Substitutions in a minibinder against a phosphopantetheine-binding protein

The binder covers a helix and a neighbouring loop on the surface of a phosphopantetheine-binding protein from Betaproteobacteria. The patch is mostly hydrophobic, with acidic side chains along one edge. All structures and effects on binding described here are computed estimates, and none has been measured.

Target sequence: MADTLEQLAQRIGMPVGELGSIRDGIVAMMVQVKPSLAQKTVELDTSFQDLGIDSMTLISIVFEVEEFFRIDIVGRHLDAVRTLGETVITVATLVVEKRGAQVNA

Starting binder, 86 residues: SEGERLVKKAVRHADLYIDALEKTLEGKSLAAKIRIYNQYHDALSGVVDRIGALVEAYPDVADYADVMADIAERLFEVKKKFILSQ

Structure prediction before any mutation:
């Protein structure tokens, strides 16, 4: 799926600038775990498999992303994060859920 | 507690690594199994060290010290099953 960041932001109900910050944070964690990714352009539809990210590396990336955003991906969503775009959607959804839980309490 | 959150996360990290290791070793040559096992062993050593540091830093999770030995035992059982069983 080749949605633009603006299209995803509208679907999620989040300002596009904020979704861009989430994407950039995820990419930063990916580069932290696998520095060779700094030399590549990673688009929303880019698969982690095509980037050479093996299971150990993916687990490490997800744990860094979880700590950075203070969310739980590994318990429910690990098999759903196969591309950058899927990961952005997952993280943004969980961030919105976390905010809703804090505000409505 | 913060200590309990952090130590449970580290334990879960180790569990996922061990599960991924077992899956990855299936069908590999012995040389590949040894190389892959050593990579995971090194990564798991770091996670175990973190659990040890958390146990020292947070009194309410001191009883998690036994979990470090459990992780080491599980990792050794994988070595026995896939490498030492030749």
């Amino acid at each position: 799926m080749a949605d633009t960041l603006e299209q995803l932001a509208q679907r999620i109900g989040m300002p596009v600038g904020e979704l861009g910050s989430i994407r950039d944070g995820i990419v930063a964690m990916m580069v932290q775990v696998k520095p060779s990714l700094a030399q590549k352009t990673v688009e929303l539809d880019t698969s982690f498999q095509d980037l050479g990210i093996d299971s150990m590396t993916l687990i490490s990336i997800v744990f860094e992303v979880e700590e950075f955003f203070r969310i739980d991906i590994v318990g429910r969503h690990l098999d759903a994060v196969r591309t950058l775009g899927e990961t952005v959607i997952t993280v943004a959804t969980l961030v919105v859920e976390k905010r809703g839980a804090q505000v409505n309490a | 507690s913060e200590g309990e959150r952090l130590v449970k996360k580290a334990v879960r990290h180790a569990d996922l690594y061990i599960d991924a290791l077992e899956k990855t070793l299936e069908g590999k040559s012995l040389a590949a199994k040894i190389r892959i096992y050593n990579q995971y062993h090194d990564a798991l050593s770091g996670v175990v060290d973190r659990i040890g540091a958390l146990v020292e830093a947070y009194p309410d999770v001191a009883d998690y010290a036994d979990v470090m030995a459990d992780i080491a035992e599980r990792l050794f059982e994988v070595k026995k099953k896939f490498i030492l069983s030749q």

Each design is made from, and compared with, the best so far, called the baseline. Substituted residues always belong to the binder, and the residues they touch belong to the target.

1. E2W, R12F and Y17I alter the first helix, where Glu2 grazes the target's Arg70, Arg12 rests on Val74, and Tyr17 packs against Met56 and Ile59 while hydrogen bonding to Ser60. Predicted affinity is lower, and no reliable binding geometry emerges. Isoleucine cannot supply the hydrogen bond, which may contribute.

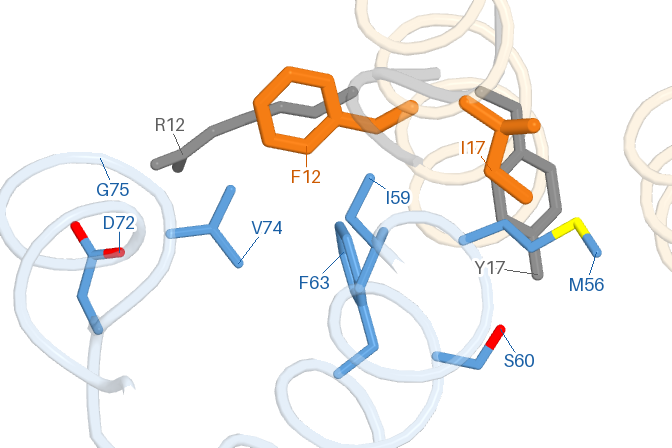
Y17I and R12F near the target's Met56, Ser60 and Val74, with old side chains in gray, new ones in orange and target residues in blue. These views use one predicted model apiece and draw its polar contacts as dashes; the discussion ignores those that don't recur across predictions.

2. H13Y replaces a first-helix histidine lying on the target's Phe63, and M68E changes a third-helix residue with no steady target contact. The calculation favors this design, which becomes the baseline. Tyr13 packs against Ile59, Phe63, Glu66 and Val74, and hydrogen bonds to Glu66 and the backbone of Phe63. The binder's Ala43 gains contact with Met56 and its Arg50 with Phe63, while Lys9 and Leu16 leave Phe63. Tyrosine plausibly suits this spot because its ring covers nonpolar surface and its hydroxyl reaches the polar edge, although a contribution from Glu68, which makes no steady contact, cannot be excluded.

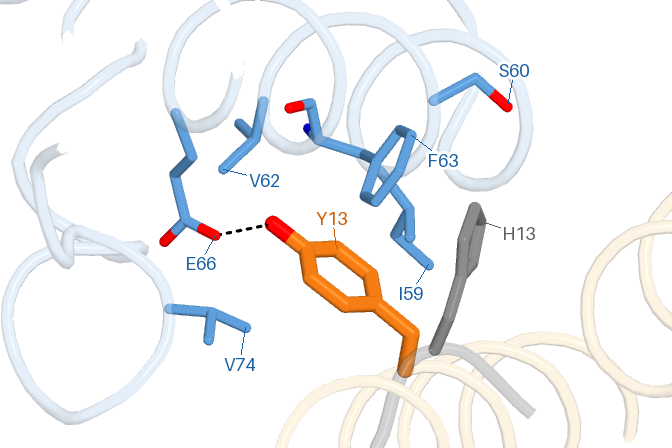
H13Y among the target's Ile59, Phe63, Glu66 and Val74.

3. Y13E removes that ring, while in the second helix A43N and R50Y replace residues touching the target's Met56 and Phe63, respectively. The design is expected to be a much weaker binder, and its placement is uncertain. Glutamate would probably sit poorly between hydrophobic residues and the like-charged Glu66.

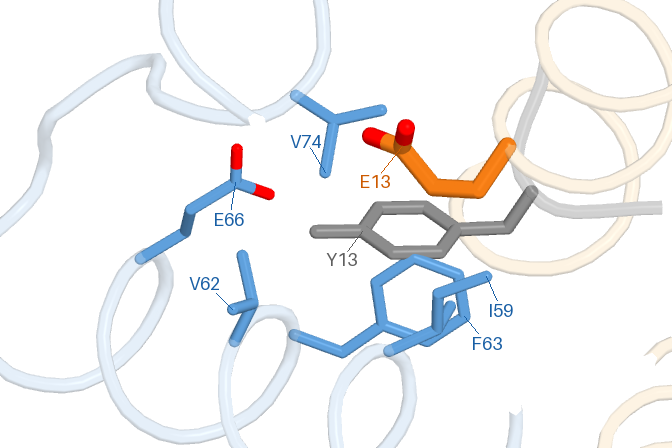
Y13E beside the target's Phe63 and Glu66.

4. K9R, L16F and Q39G affect the binder's salt bridge to Glu66, its packing on Ile59 and Val74, and a contact with Met56, respectively. The calculation strongly disfavors them and settles on no clear arrangement. Arginine keeps the charge, so altered packing or a helix loosened by glycine may be responsible.

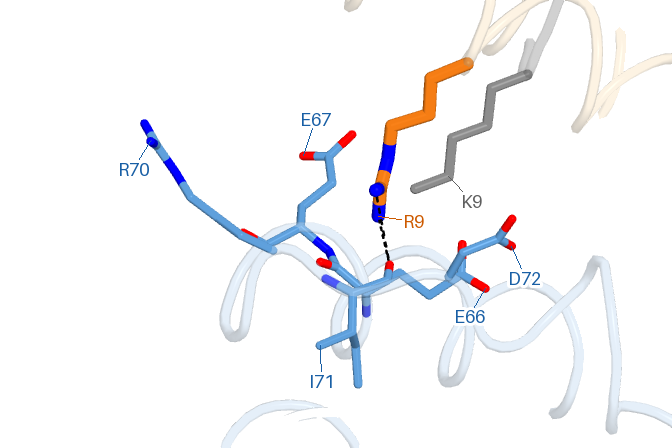
K9R near the target's Glu66 and Glu67.

5. R12Y, L16I and Y17M change the binder's Arg12, now paired with the target's Asp72, along with Leu16 on Ile59 and Val74 and Tyr17 on Met56, Ile59 and Ser60. Predicted affinity is far lower, with no dependable model of the complex. Giving up both a salt bridge and the hydrogen bond to Ser60 is a possible cause.

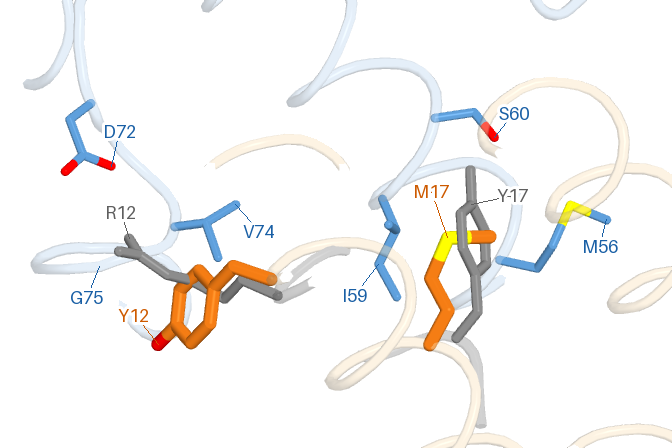
Y17M and R12Y near the target's Met56, Ser60 and Asp72.

6. Y13E, which replaces the ring on the target's Phe63, is paired with A43I at the Met56 contact. The pair is predicted to destabilize the complex severely, leaving its geometry unresolved. The resemblance to design 3 casts suspicion on the glutamate, though both designs also enlarge the binder's Ala43.

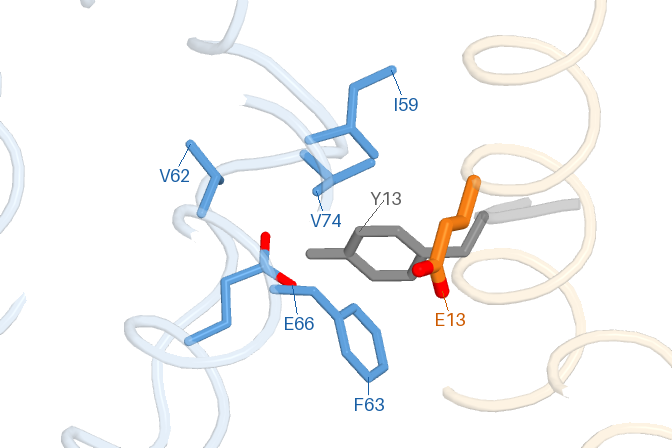
Y13E with the target's Ile59, Phe63 and Val74.

7. Y13L, L16V, Y17Q and R50N shorten side chains that together cover the target's Met56, Ile59, Phe63 and Val74. A much weaker binder is expected, and it cannot be positioned with confidence. The smaller residues probably leave the hydrophobic patch poorly covered.

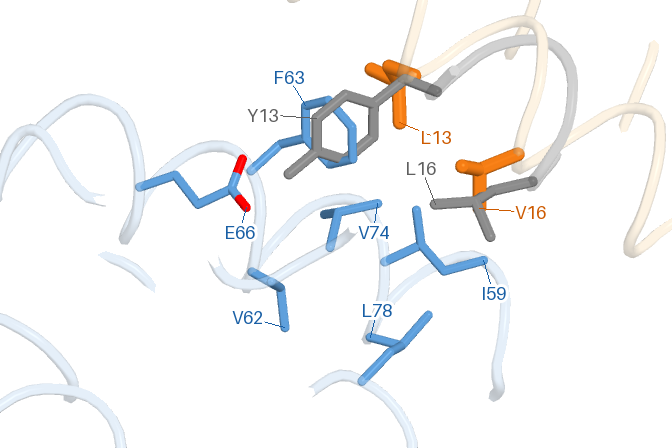
Y13L and L16V near the target's Ile59, Phe63 and Val74.

8. L16Y enlarges the residue on the target's Ile59 and Val74, and Y40S removes a second-helix ring that packs on Met56 and hydrogen bonds to its backbone. The design is disfavored by the calculation, and its contacts are uncertain. Crowding at the first site or lost packing at the second could account for this.

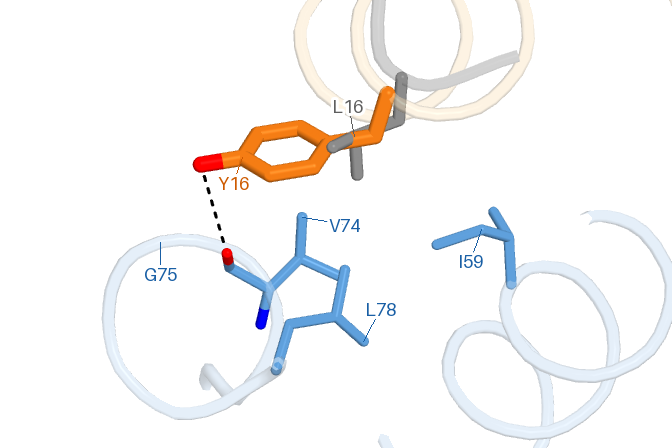
L16Y beside the target's Ile59, Val74 and Leu78.

9. R12L replaces the arginine touching the target's Asp72 and Val74, while A20G trims a first-helix residue that brushes Ser55 and Ile59. Predicted affinity falls, and no convincing orientation is found. Leucine cannot pair with Asp72, and glycine may make the helix less stable.

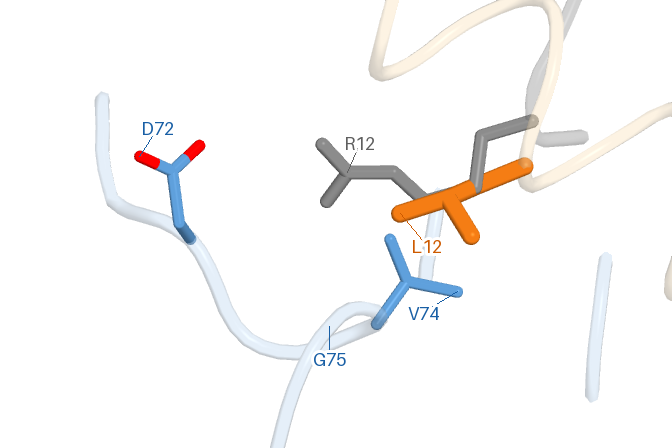
R12L near the target's Asp72 and Val74.

10. L16F, Y17M and A43H alter residues that together contact the target's Met56, Ile59, Ser60 and Val74. This design is expected to be a weaker binder. The new Phe16 touches Leu78 instead of Ile59 and Val74, Met17 keeps the tyrosine's packing without its hydrogen bond, and His43 stays on Met56. The binder's Arg12 leaves Val74, and Tyr13 trades its hydrogen bonds to Phe63 and Glu66 for one to Ser60. The changes thus appear to disturb Tyr13 even though it is retained.

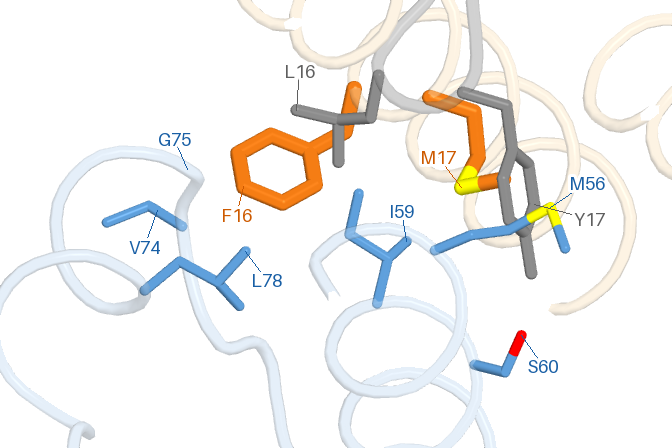
Y17M and L16F near the target's Met56, Ile59 and Leu78.

11. K9R, R12Q, Y17F and R50E change the binder's partners for Glu66, Asp72, Ser60 and Phe63, respectively. The calculation strongly disfavors the set and gives no trustworthy interface. Removing one positive charge and reversing another probably suits the target's acidic edge poorly.

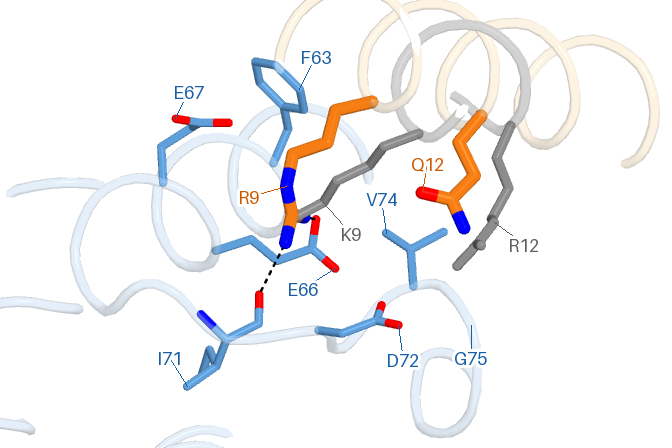
K9R and R12Q facing the target's Glu66, Glu67 and Asp72.

12. K9Y and L16W put aromatic rings in place of the lysine paired with the target's Glu66 and the leucine on Ile59 and Val74. Predicted affinity drops sharply, and the binding mode is undefined. Tyrosine forfeits the salt bridge, and tryptophan may be too bulky.

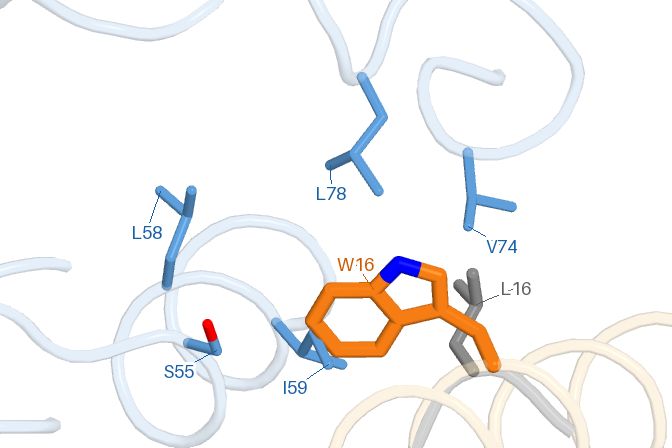
L16W, laid onto the baseline complex, near the target's Ile59, Val74 and Leu78.

13. A10G, A20Q, R35E and Y64K span all three binder helices, and of the original residues only Ala20 lightly touches the target, at Ser55 and Ile59. The substitutions are predicted to destabilize the complex greatly, with no credible placement. Contacts offer little explanation, though crowding at position 20 or a disturbed fold is conceivable.

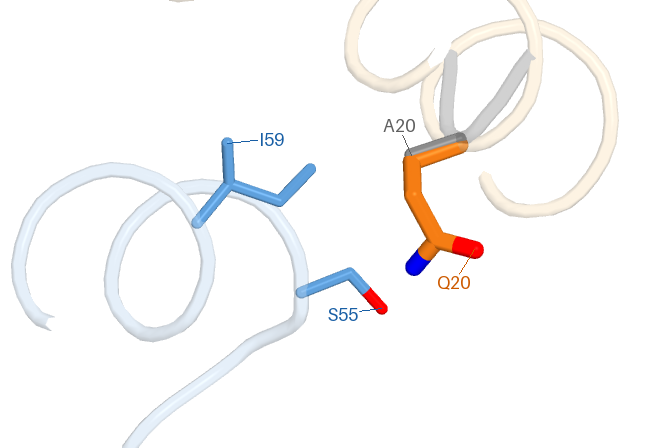
A20Q, overlaid on the baseline complex, beside the target's Ser55 and Ile59.

14. Y13A, Y17E and R50N remove both tyrosines lying on the target's Ile59, together with the arginine on Phe63. A far weaker binder is expected, and its position is unsettled. The loss of so much hydrophobic packing is the likely reason.

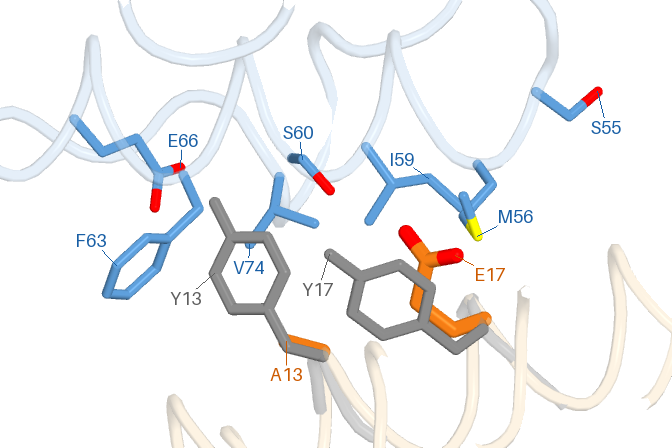
Y13A and Y17E, superposed on the baseline complex, near the target's Met56, Ile59 and Phe63.

15. Y13K, Y17L and Y40R replace the tyrosines that hydrogen bond to the target's Glu66, Ser60 and Met56, respectively. Predicted affinity is lower, and the binder shifts on the target. Lys13 touches only Phe63, Leu17 packs on Met56 and Ile59, and Arg40 keeps Met56 while pairing with Asp54. The binder's Lys9 and Leu16 reach Phe63 and its Leu21 reaches Met56, but Gln39, Ala43 and Arg50 lose their contacts. The gains apparently fail to repay the lost packing and hydrogen bonds.

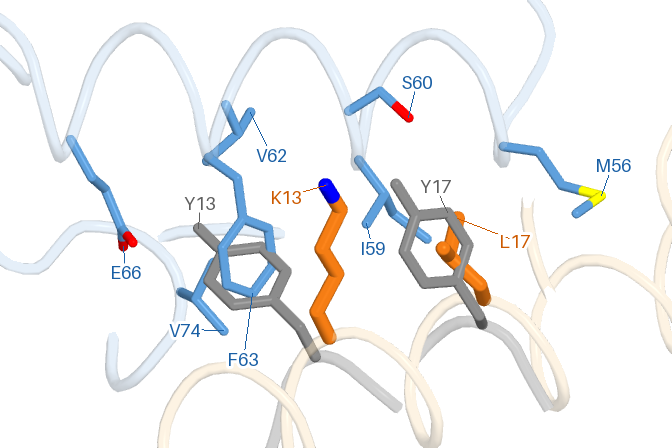
Y13K and Y17L near the target's Met56, Ile59 and Phe63.

16. K9D, R12Q, Y13L and Y40L affect the salt bridges to the target's Glu66 and Asp72 and the rings on Phe63 and Met56. The design is heavily disfavored by the calculation, which finds no consistent fit. Aspartate at position 9 would probably repel the acidic edge, adding to the other losses.

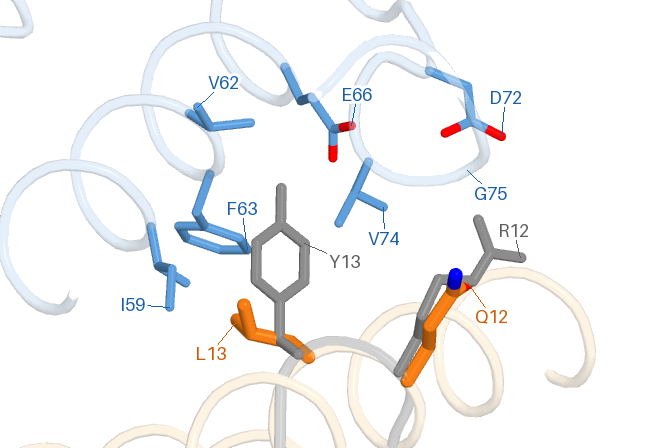
Y13L and R12Q, placed on the baseline complex, near the target's Phe63, Asp72 and Val74.

17. K9M, R12Q, Y13W and Y40N revisit the same partners of the target's Glu66, Asp72, Phe63 and Met56. Predicted affinity is much lower, and the interface remains indeterminate. Neither salt bridge can form, and tryptophan, though aromatic, lacks the tyrosine hydroxyl, so several causes are plausible.

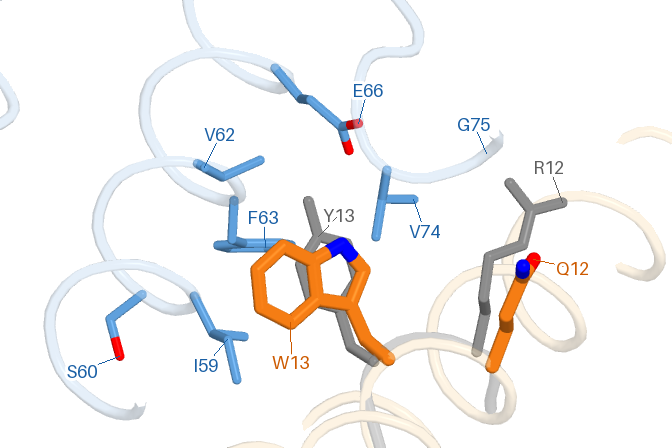
Y13W and R12Q, mapped onto the baseline complex, near the target's Phe63, Glu66 and Val74.

18. Y40F removes the hydroxyl from the ring that packs on the target's Met56 and hydrogen bonds to its backbone. K8A and A57E change residues without steady target contacts. The design is expected to be a much stronger binder and becomes the baseline. Phe40 still packs on Met56, the binder's Lys9 and Val47 gain contact with Phe63, and Arg50 forms a salt bridge with Glu64. The ring at position 40 seems to matter more than the hydrogen bond, and the second helix may now sit better. Ala8 and Glu57 remain off the interface, but their share of the gain is unknown.

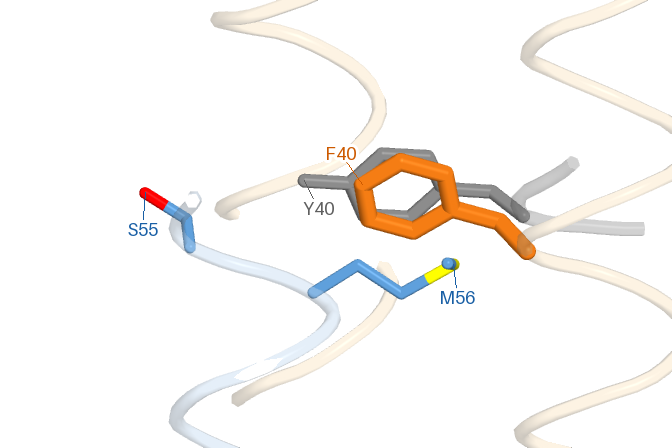
Y40F beside the target's Ser55 and Met56.

19. A31D, G46N and L54A lie in the second helix and A65P in the third. Of the original residues, only Leu54 grazes the target, at Glu67. The set is predicted to stabilize the complex and is carried forward. Asn46 lightly touches the target's Glu64, while the other new residues make no steady contact. These small differences do not explain the gain, which may arise within the binder's own fold.

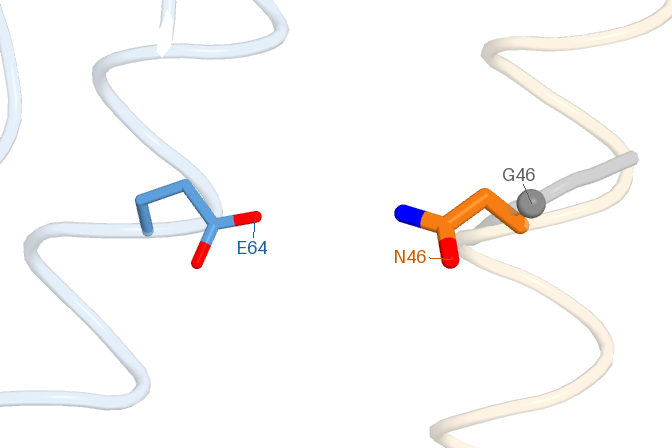
G46N near the target's Glu64.

Design 19 is the best overall, combining H13Y, M68E, K8A, Y40F, A57E, A31D, G46N, L54A and A65P. Its interface is modelled with confidence, and its predicted affinity is far higher than that of the starting binder.

Final binder: SEGERLVAKAVRYADLYIDALEKTLEGKSLDAKIRIYNQFHDALSNVVDRIGAAVEEYPDVADYPDVEADIAERLFEVKKKFILSQ

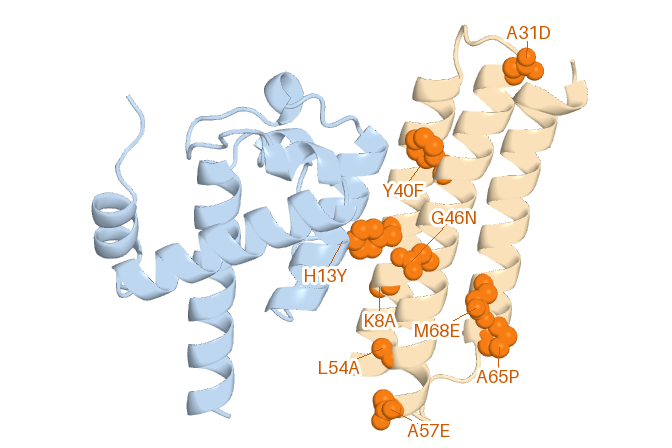
The final complex, with the target in pale blue, the binder in pale orange and side chains that differ from the start as orange spheres.

The predictions favor a binder that covers the target's Met56, Ile59, Phe63 and Val74 with closely fitting side chains. On the first helix, this means tyrosines at positions 13 and 17, which combine packing with hydrogen bonds to Glu66 and Ser60, and a leucine at 16 against Ile59, Val74 and Leu78. On the second, phenylalanine at 40 and a small alanine at 43 join Gln39 on Met56, while Val47, Arg50 and Ile51 pack on Phe63. The acidic edge calls for positive charge, with the binder's Lys9 meeting Glu66 and Glu67, Arg12 meeting Asp72, and Arg50 meeting Glu64.

The calculations disfavor designs that replace either first-helix tyrosine, enlarge or reshape Leu16, put a non-aromatic residue at 40, or remove or reverse those charges. Because every design changes several residues at once, these preferences are inferred from combinations and are not established for any single substitution.